The starting design was a 118-residue nanobody modelled against UDP-3-O-(3-hydroxymyristoyl)glucosamine N-acyltransferase from a Bacteroidales bacterium, possibly just one domain of the enzyme. The structures and outcomes described here are all computational predictions, not measurements of affinity.

Target sequence: MEFTAPQIADFIQGTIVGDPSVKVKSFSKIEEGQPGTLSFLSNPKYNQYIYDCNASVILVNKDFEPEKEVKGTLIKVENAY

Starting nanobody: EVQLVESGGGLVQAGGSLRLSCAASGSTSIILNQRWYRQAPGKQRELVASIFLDGGTDYVDSVKGRFTISRDNAENTLYLQMNSLKPEDTAVYYCWDLRVDGTITYYWGQGTQVTVSS

Predicted structure:
């Protein structure tokens, strides 16, 4: 199944930052992100991967502050997996 | 594939309580959202309660203060505690969850009957 960023945000009560029109149907690890996939960034050890990640939607903790441009749409949640 | 199996339904007097369980088969997938729905005879299926990724909850107004959704991630089980039951709560109750299991997919349980007698 395919889901829009607003649908995902609604299911998890997250806040969208970026293009809301993107869609996802599968999961990818943050270090292997692909278009049309959802990725999670919860462990700060992996923060560097977000900037090269091609995932269309990335779930992040609500206190995450990107230091430079991120390619995908972010959804901020209280506790990203 | 994930299977959802509800249990805990039955016949109960008005004012009584029931606890519904929804056990998921052996999955380690990430759960984005879990819900209870109900469908009374001749009516459309309606959302009753939601539990979100971060543990937050939401309820339809008619059950607020009476029903509590919860989960036990260690047992891979979703619950609905139903207190102060009313005849209008009579319905088939379904669990539903949205999972990341290679793909982003939702699953329905088969349903459990709840009948509240006056």
């Amino acid at each position: 199944m395919e889901f829009t960023a607003p649908q995902i945000a609604d299911f998890i009560q997250g806040t969208i930052v970026g293009d809301p029109s993107v869609k996802v149907k599968s999961f990818s690890k943050i270090e292997e992100g692909q278009p049309g996939t959802l990725s999670f960034l919860s462990n700060p050890k992996y923060n560097q991967y977000i900037y090269d990640c091609n995932a269309s939607v990335i779930l992040v903790n609500k206190d995450f502050e990107p230091e430079k441009e991120v390619k995908g749409t972010l959804i901020k949640v209280e506790n990203a997996y | 594939e994930v299977q959802l199996v509800e249990s805990g339904g039955g016949l109960v007097q008005a004012g009584g309580s029931l606890r519904l369980s929804c056990a998921a088969s052996g999955s380690t997938s990430i759960i984005l959202n879990q819900r209870w729905y109900r469908q009374a005879p001749g009516k459309q299926r309606e959302l009753v309660a939601s539990i979100f990724l971060d543990g937050g909850t939401d309820y339809v107004d008619s059950v607020k203060g009476r029903f509590t959704i919860s989960r036990d991630n260690a047992e891979n089980t979703l619950y609905l505690q139903m207190n102060s039951l009313k005849p209008e709560d009579t319905a088939v109750y379904y669990c539903w969850d949205l999972r990341v299991d290679g793909t982003i997919t939702y699953y329905w349980g088969q349903g459990t009957q709840v009948t509240v007698s006056s």

Numbering runs sequentially along each chain, without an antibody scheme. The binder's CDR1 and CDR2 lay mainly against the target's helical Phe11 and Ile12, with CDR1 also reaching Phe40 on a strand. CDR3 touched Phe11, the N-terminal Met1 and Phe3, and the loop from Val24 to Phe27, where it made backbone hydrogen bonds.

## Trial 1: Leu53Pro

Leu53Pro, in CDR2, left the ranking about where it was. Proline kept leucine's contact with target Ile12 and added Tyr81. Binder Leu32 also reached Tyr81, and binder Arg35 formed a salt bridge with target Asp10. These extra contacts brought no clear gain, so the starting design remained the current lead.

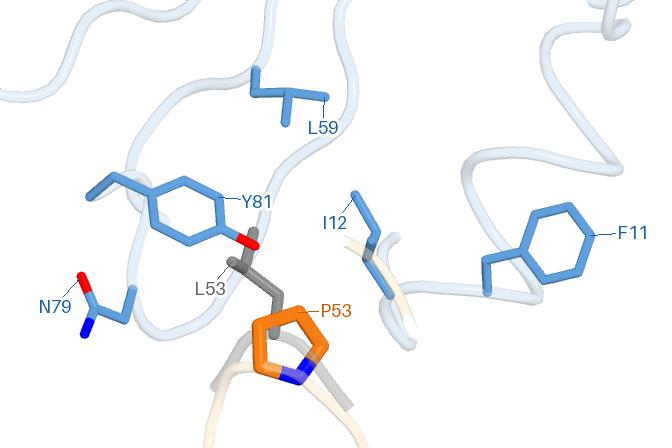
Leu53Pro near target Phe11, Ile12 and Tyr81, with the old side chain in gray, the new one in orange and target residues in blue. Here and below, any dashes link polar atoms that lie close in one sampled model; the description keeps to bonds found in a majority of the models.

## Trial 2: Arg35Ser

The calculation was essentially indifferent to Arg35Ser in CDR1. Arginine had rested against target Phe11, whereas the short serine made no consistent contact. That interaction seemed dispensable, though the current lead kept its arginine.

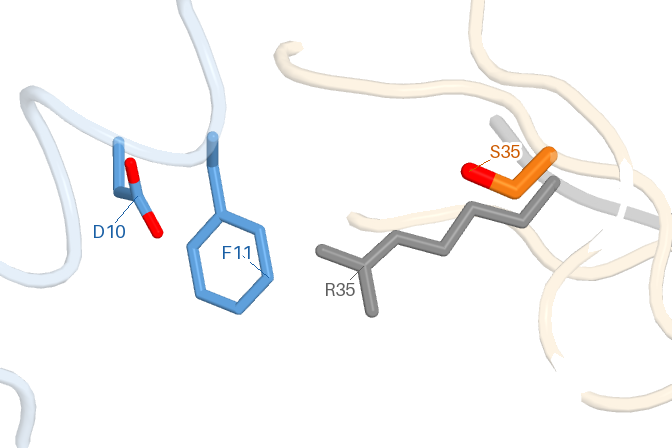
Arg35Ser beside target Asp10 and Phe11.

## Trial 3: Leu32Met

Leu32Met, also in CDR1, ranked lower. Leucine had sat against target Ile12 and Phe40, and the methionine variant could not be placed reliably. A longer, more flexible chain may have suited that hydrophobic spot less well.

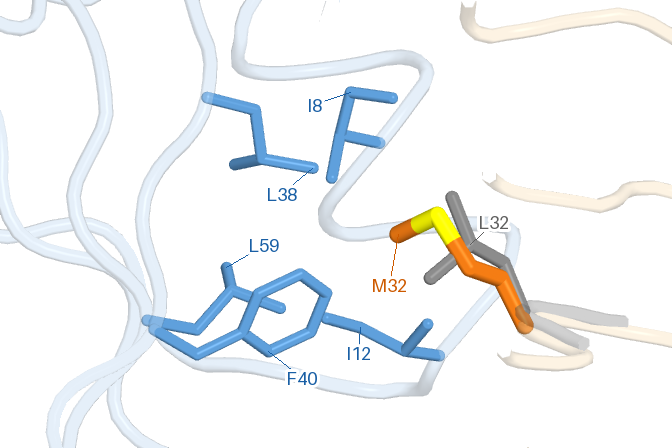
Leu32Met among target Ile12, Leu38 and Phe40.

## Trial 4: Leu32Phe

Leu32Phe was disfavored by the calculation. The binding mode was again uncertain, leaving the ring's contacts unknown. Since both replacements were hydrophobic, the position probably depended on leucine's compact, branched shape.

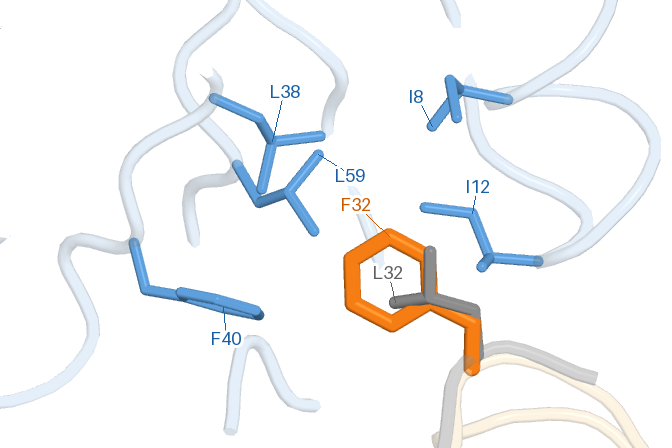
Leu32Phe with target Ile12, Leu38 and Phe40.

## Trial 5: Phe52Gly

Phe52Gly, in CDR2, came out behind in the prediction. The ring had covered target Phe11, Ile12 and Gln13, and without it no dependable pose emerged. Glycine presumably both removed that packing and loosened the loop.

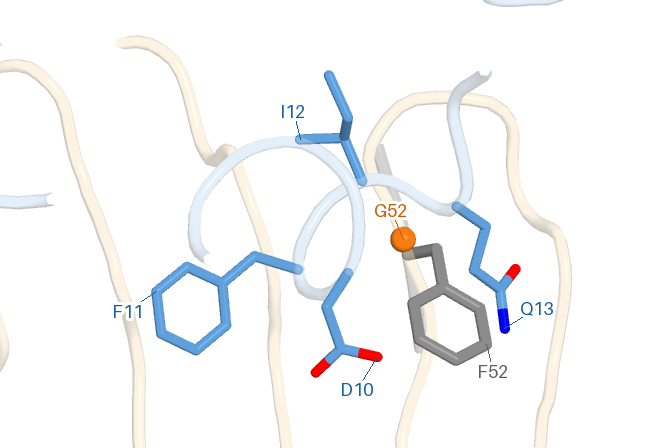
Phe52Gly next to target Phe11, Ile12 and Gln13.

## Trial 6: Ile104Leu

In CDR3, Ile104Leu was computed to be unfavorable. Isoleucine had nestled among target Phe3, Val24, Lys25, Ser26 and Leu38, its backbone hydrogen-bonded to that of Lys25. Its isomer gave no trustworthy complex. Branching at the beta carbon, which favors an extended backbone, may have mattered here.

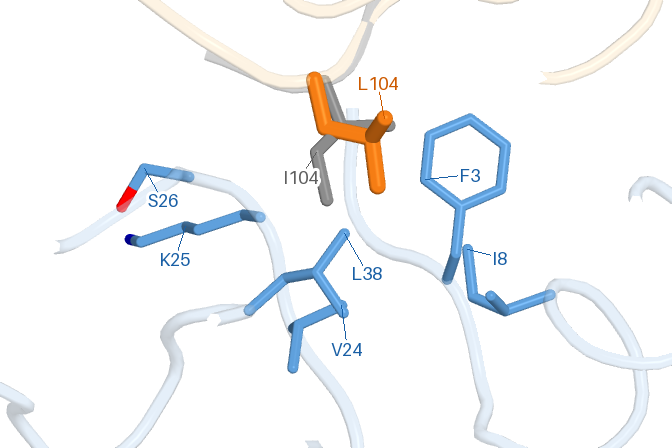
Ile104Leu amid target Phe3, Val24, Lys25, Ser26 and Leu38.

## Trial 7: Tyr106Ser

Tyr106Ser was predicted to diminish binding. This CDR3 tyrosine had leaned on target Met1, and with serine the docking became uncertain. A small polar group would offer methionine little of the surface that a ring provides.

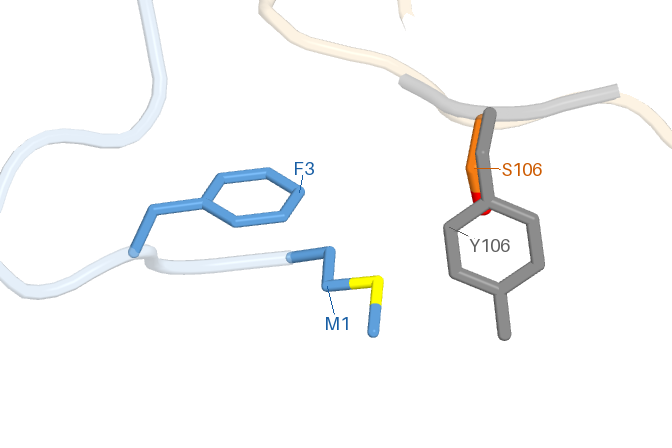
Tyr106Ser near target Met1 and Phe3.

## Trial 8: Asn33Tyr

The calculation disfavored Asn33Tyr in CDR1. Asparagine had touched target Phe11 and hydrogen-bonded to its backbone. The variant lacked a convincing pose, perhaps because tyrosine was too bulky to lie so close to the helix.

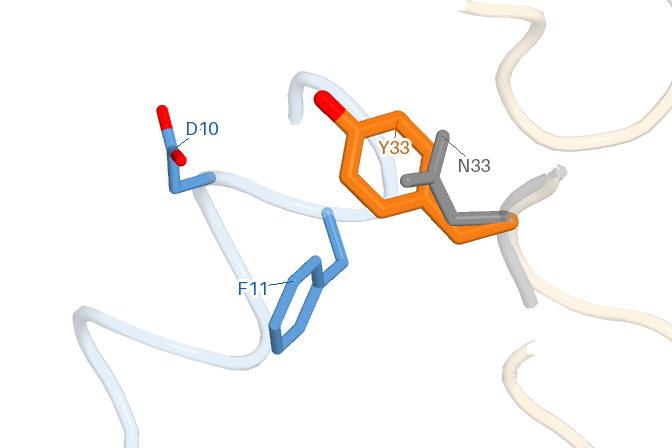
Asn33Tyr, overlaid on the earlier design's pose, beside target Asp10 and Phe11.

## Trial 9: Thr103Gly

Thr103Gly ranked below the current lead. Threonine had only grazed target Lys25 and Ser26, so direct contacts hardly explained why the variant could not be placed with confidence. Glycine may have made CDR3 too flexible between Gly102 and Ile104, both of which bonded to the target's backbone.

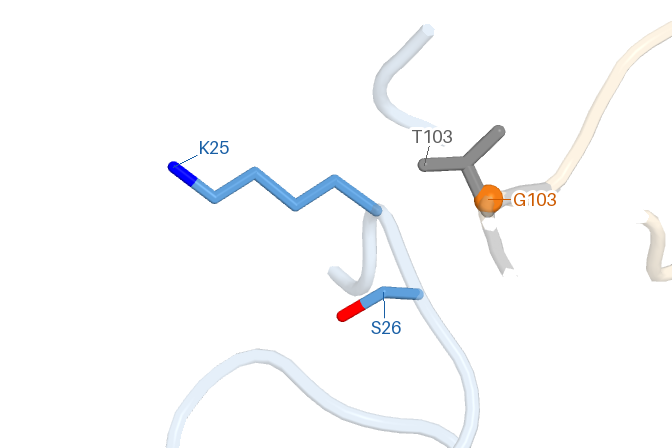
Thr103Gly alongside target Lys25 and Ser26.

## Trial 10: Asp54Asn

Asp54Asn, in CDR2, came out ahead in the prediction and became the current lead. Aspartate had lain against target Glu78, while asparagine only brushed Val77, Glu78 and Asn79. The gain probably came from removing a negative charge beside the glutamate, since packing was no closer.

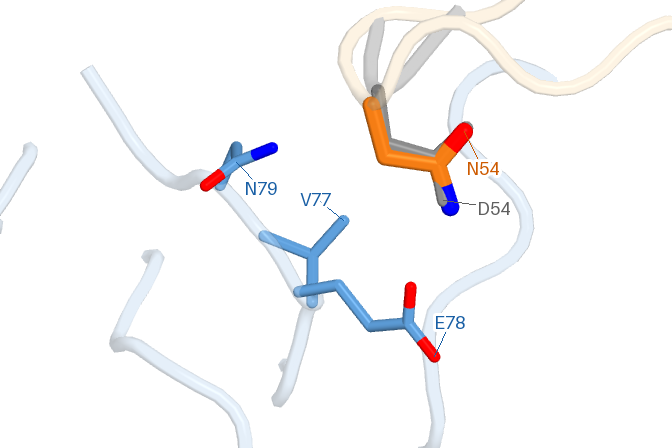
Asp54Asn near target Val77, Glu78 and Asn79.

## Trial 11: Thr105Asp

Added to the Asn54 design, Thr105Asp was predicted to boost binding and was carried forward. Threonine had scarcely met target Met1, but aspartate hydrogen-bonded to its backbone. Binder Ile104 gained a main-chain bond to Met1 too, and Tyr106 reached target Phe3. The bond between binder Gly102 and target Phe27, present at the start but absent from the preceding lead, returned. Securing the target's N-terminus apparently helped seat the whole CDR3 segment.

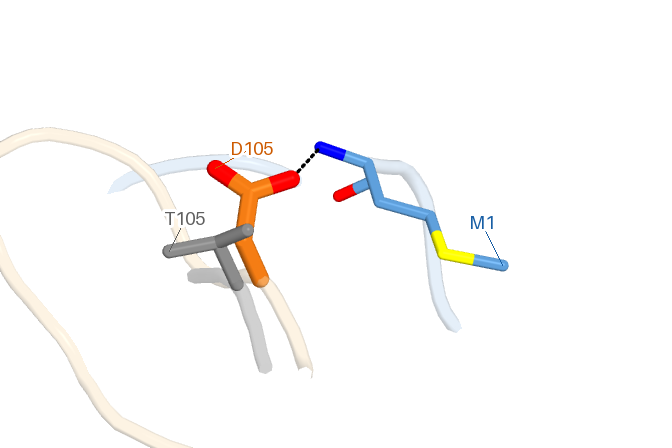
Thr105Asp beside target Met1.

## Trial 12: Tyr106Trp

Tyr106Trp was favored by the calculation and joined Asn54 and Asp105 in the current lead. Tryptophan retained tyrosine's contacts with target Met1 and Phe3 and extended to Phe11. The larger indole plausibly covered more hydrophobic surface, spanning the N-terminus and the helix.

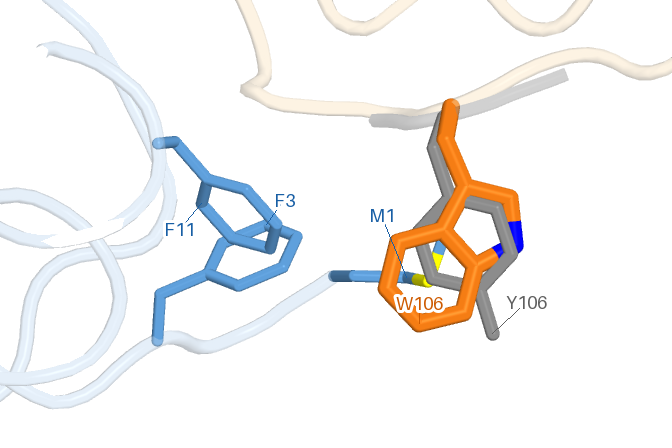
Tyr106Trp with target Met1, Phe3 and Phe11.

## Trial 13: Asp105Leu

Asp105Leu ranked far lower. Leucine could not reproduce aspartate's hydrogen bond to the backbone of target Met1 and found no lasting contact of its own. Binder Ile104 lost its bond to Met1 as well, supporting the idea that a polar anchor held this end of the interface.

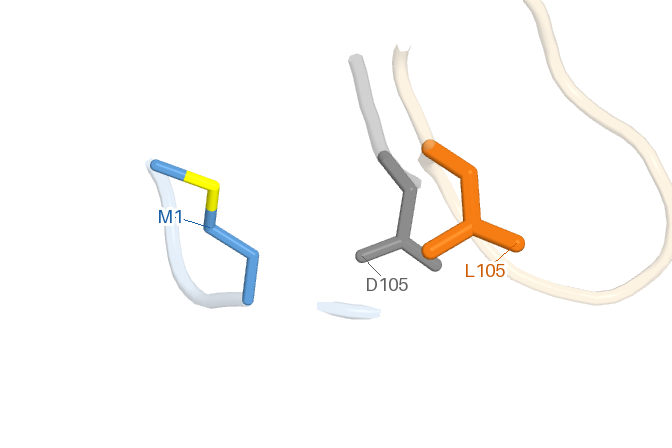
Asp105Leu next to target Met1.

## Trial 14: Val100Leu

Val100Leu, in CDR3, was computed to be strongly unfavorable. Valine had touched target Phe27, and leucine reached Leu38 and Phe40 besides, while binder Asn33 recovered its earlier hydrogen bond to the Phe11 backbone. However, binder Gly102 lost its bond to Phe27, and Ile104 lost touch with target Ser26 and Leu38. The longer side chain seemed to gain its contacts by displacing the rest of the loop.

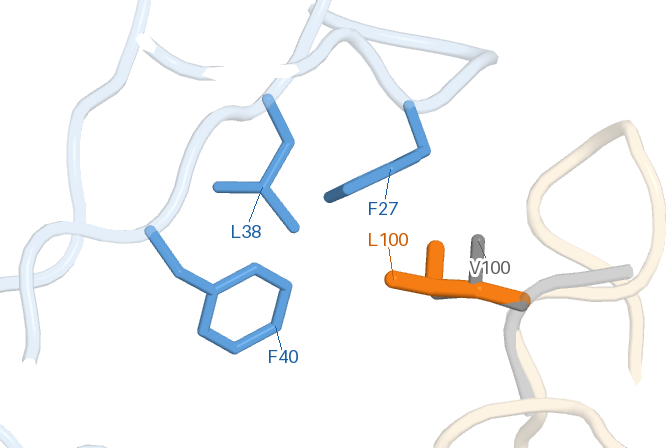
Val100Leu near target Phe27, Leu38 and Phe40.

## Trial 15: Phe52Asp

Phe52Asp fell far behind in the prediction. In the current lead the ring lay on target Ile12 and Gln13, whereas aspartate touched only Ile12. Binder Asn33 bonded to the backbone of target Phe11, and Asn54 met target Glu78 and bonded to the Asn79 backbone, but these gains did not compensate. As with glycine, losing the broad nonpolar face was the likely cost, perhaps compounded by placing a charge against isoleucine.

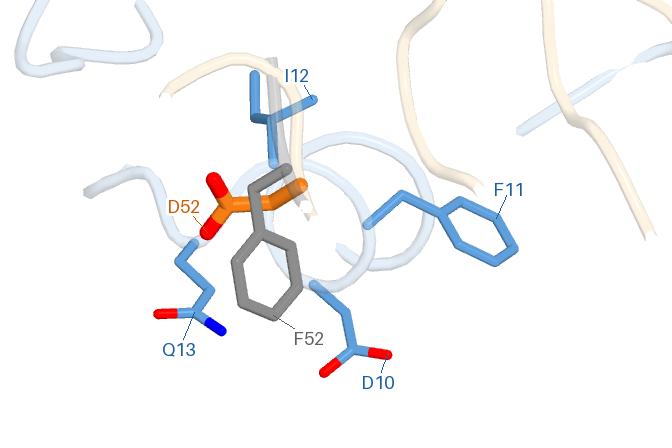
Phe52Asp beside target Phe11, Ile12 and Gln13.

## Trial 16: Trp106Val

Trp106Val was predicted to diminish binding sharply. Valine still met target Met1 but gave up Phe3 and Phe11. With tryptophan above tyrosine, and both serine and valine unfavorable, this position appeared to need the reach of a large ring as well as hydrophobicity.

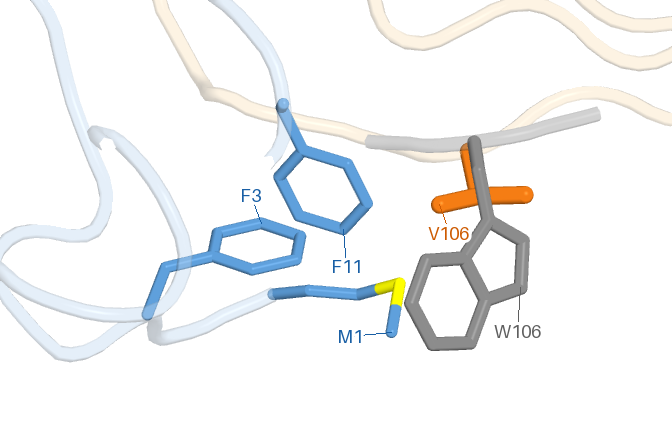
Trp106Val with target Met1, Phe3 and Phe11.

## Trial 17: Ile30Ser

The calculation heavily disfavored Ile30Ser in CDR1. Isoleucine had packed against target Phe40, and the serine variant had no reliable placement. A small hydroxyl side chain would be a poor cover for that ring, suggesting that this single nonpolar contact mattered considerably.

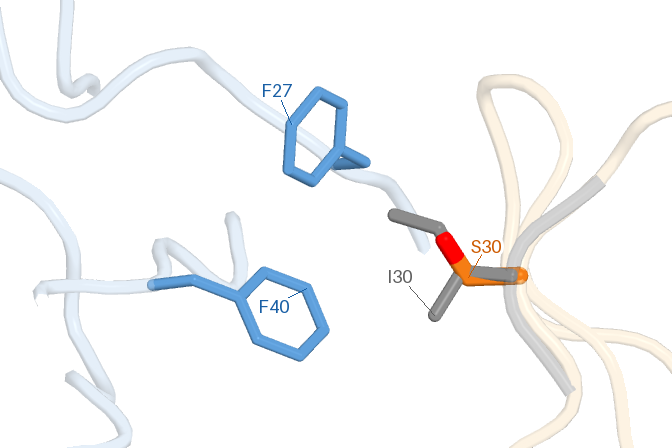
Ile30Ser, overlaid on the earlier design's pose, near target Phe27 and Phe40.

## Trial 18: Ile104Phe

Ile104Phe ranked well below the current lead. The ring kept isoleucine's packing partners and the backbone bond to target Lys25, and even added target Ile8. Yet binder residues 104 and 105 both lost their hydrogen bonds to target Met1, as though the extra bulk had shifted the main chain. Together with the leucine result, this pointed to a pocket selective for isoleucine's shape.

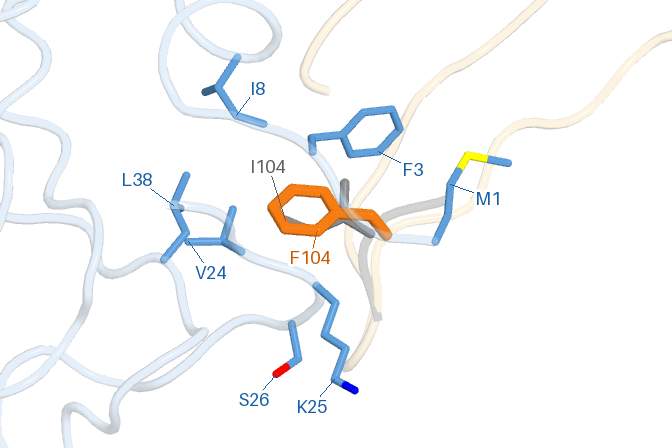
Ile104Phe among target Met1, Phe3, Ile8, Lys25 and Leu38.

## Trial 19: Leu98Ala

Leu98Ala, in CDR3, came out behind in the prediction. Leucine had bridged target Phe3 and Phe11, and alanine kept only Phe11. Binder Leu32 and Ile104 picked up target Phe11 and Ile8, respectively, while Arg35 left Phe11 and Gly102 lost its bond to Phe27. The smaller residue probably left a gap around which the interface settled less well.

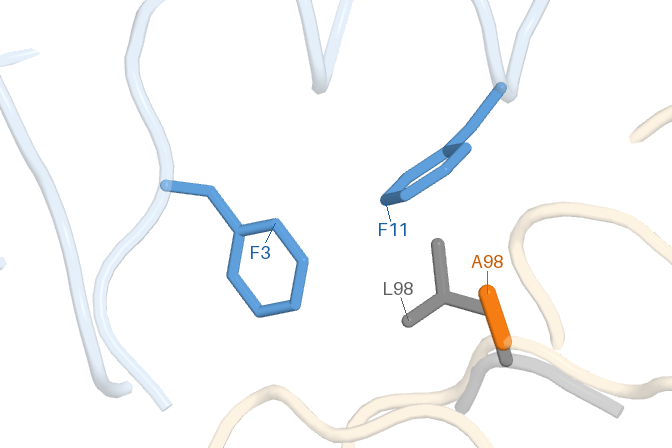
Leu98Ala beside target Phe3 and Phe11.

## The resulting design

The best design overall was Asp54Asn/Thr105Asp/Tyr106Trp. It ranked far higher than the starting nanobody, and its interface was predicted with confidence. In its model, Asn54 hydrogen-bonded to the backbone of target Glu78.

Final nanobody: EVQLVESGGGLVQAGGSLRLSCAASGSTSIILNQRWYRQAPGKQRELVASIFLNGGTDYVDSVKGRFTISRDNAENTLYLQMNSLKPEDTAVYYCWDLRVDGTIDWYWGQGTQVTVSS

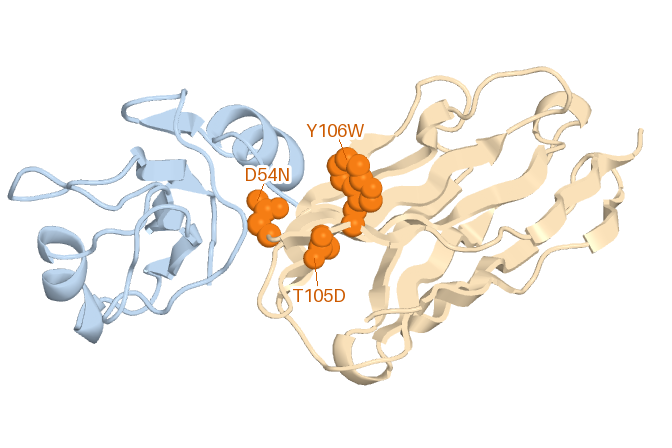
The whole final complex, with the target in pale blue, the binder in pale orange and the side chains of Asp54Asn/Thr105Asp/Tyr106Trp as orange spheres.

The predictions favored a binder that covered the target's hydrophobic surface while keeping CDR3 hydrogen-bonded to the backbone of target Met1, Lys25 and Phe27. Within CDR3, that meant a compact valine at 100, threonine over glycine at 103, isoleucine in the pocket at 104 and a hydrogen-bonding aspartate at 105. Target Phe3 and Phe11 were best served by leucine at 98 and a large aromatic at 106, preferably tryptophan.

In the other loops, the calculation favored Ile30 against target Phe40, Leu32 and the Phe52 ring against target Ile12, a small polar Asn33 beside the helix, and a neutral amide at 54 near target Glu78. Binder positions 35 and 53 tolerated the one substitution tried at each. The changes to avoid were shrinking the nonpolar side chains at 30, 52, 98 or 106, replacing Asp105 with a hydrophobic residue, and enlarging or reshaping the close fits at 32, 33, 100 and 104. At 100 and 104, added packing accompanied by lost backbone hydrogen bonds was predicted to be a poor trade.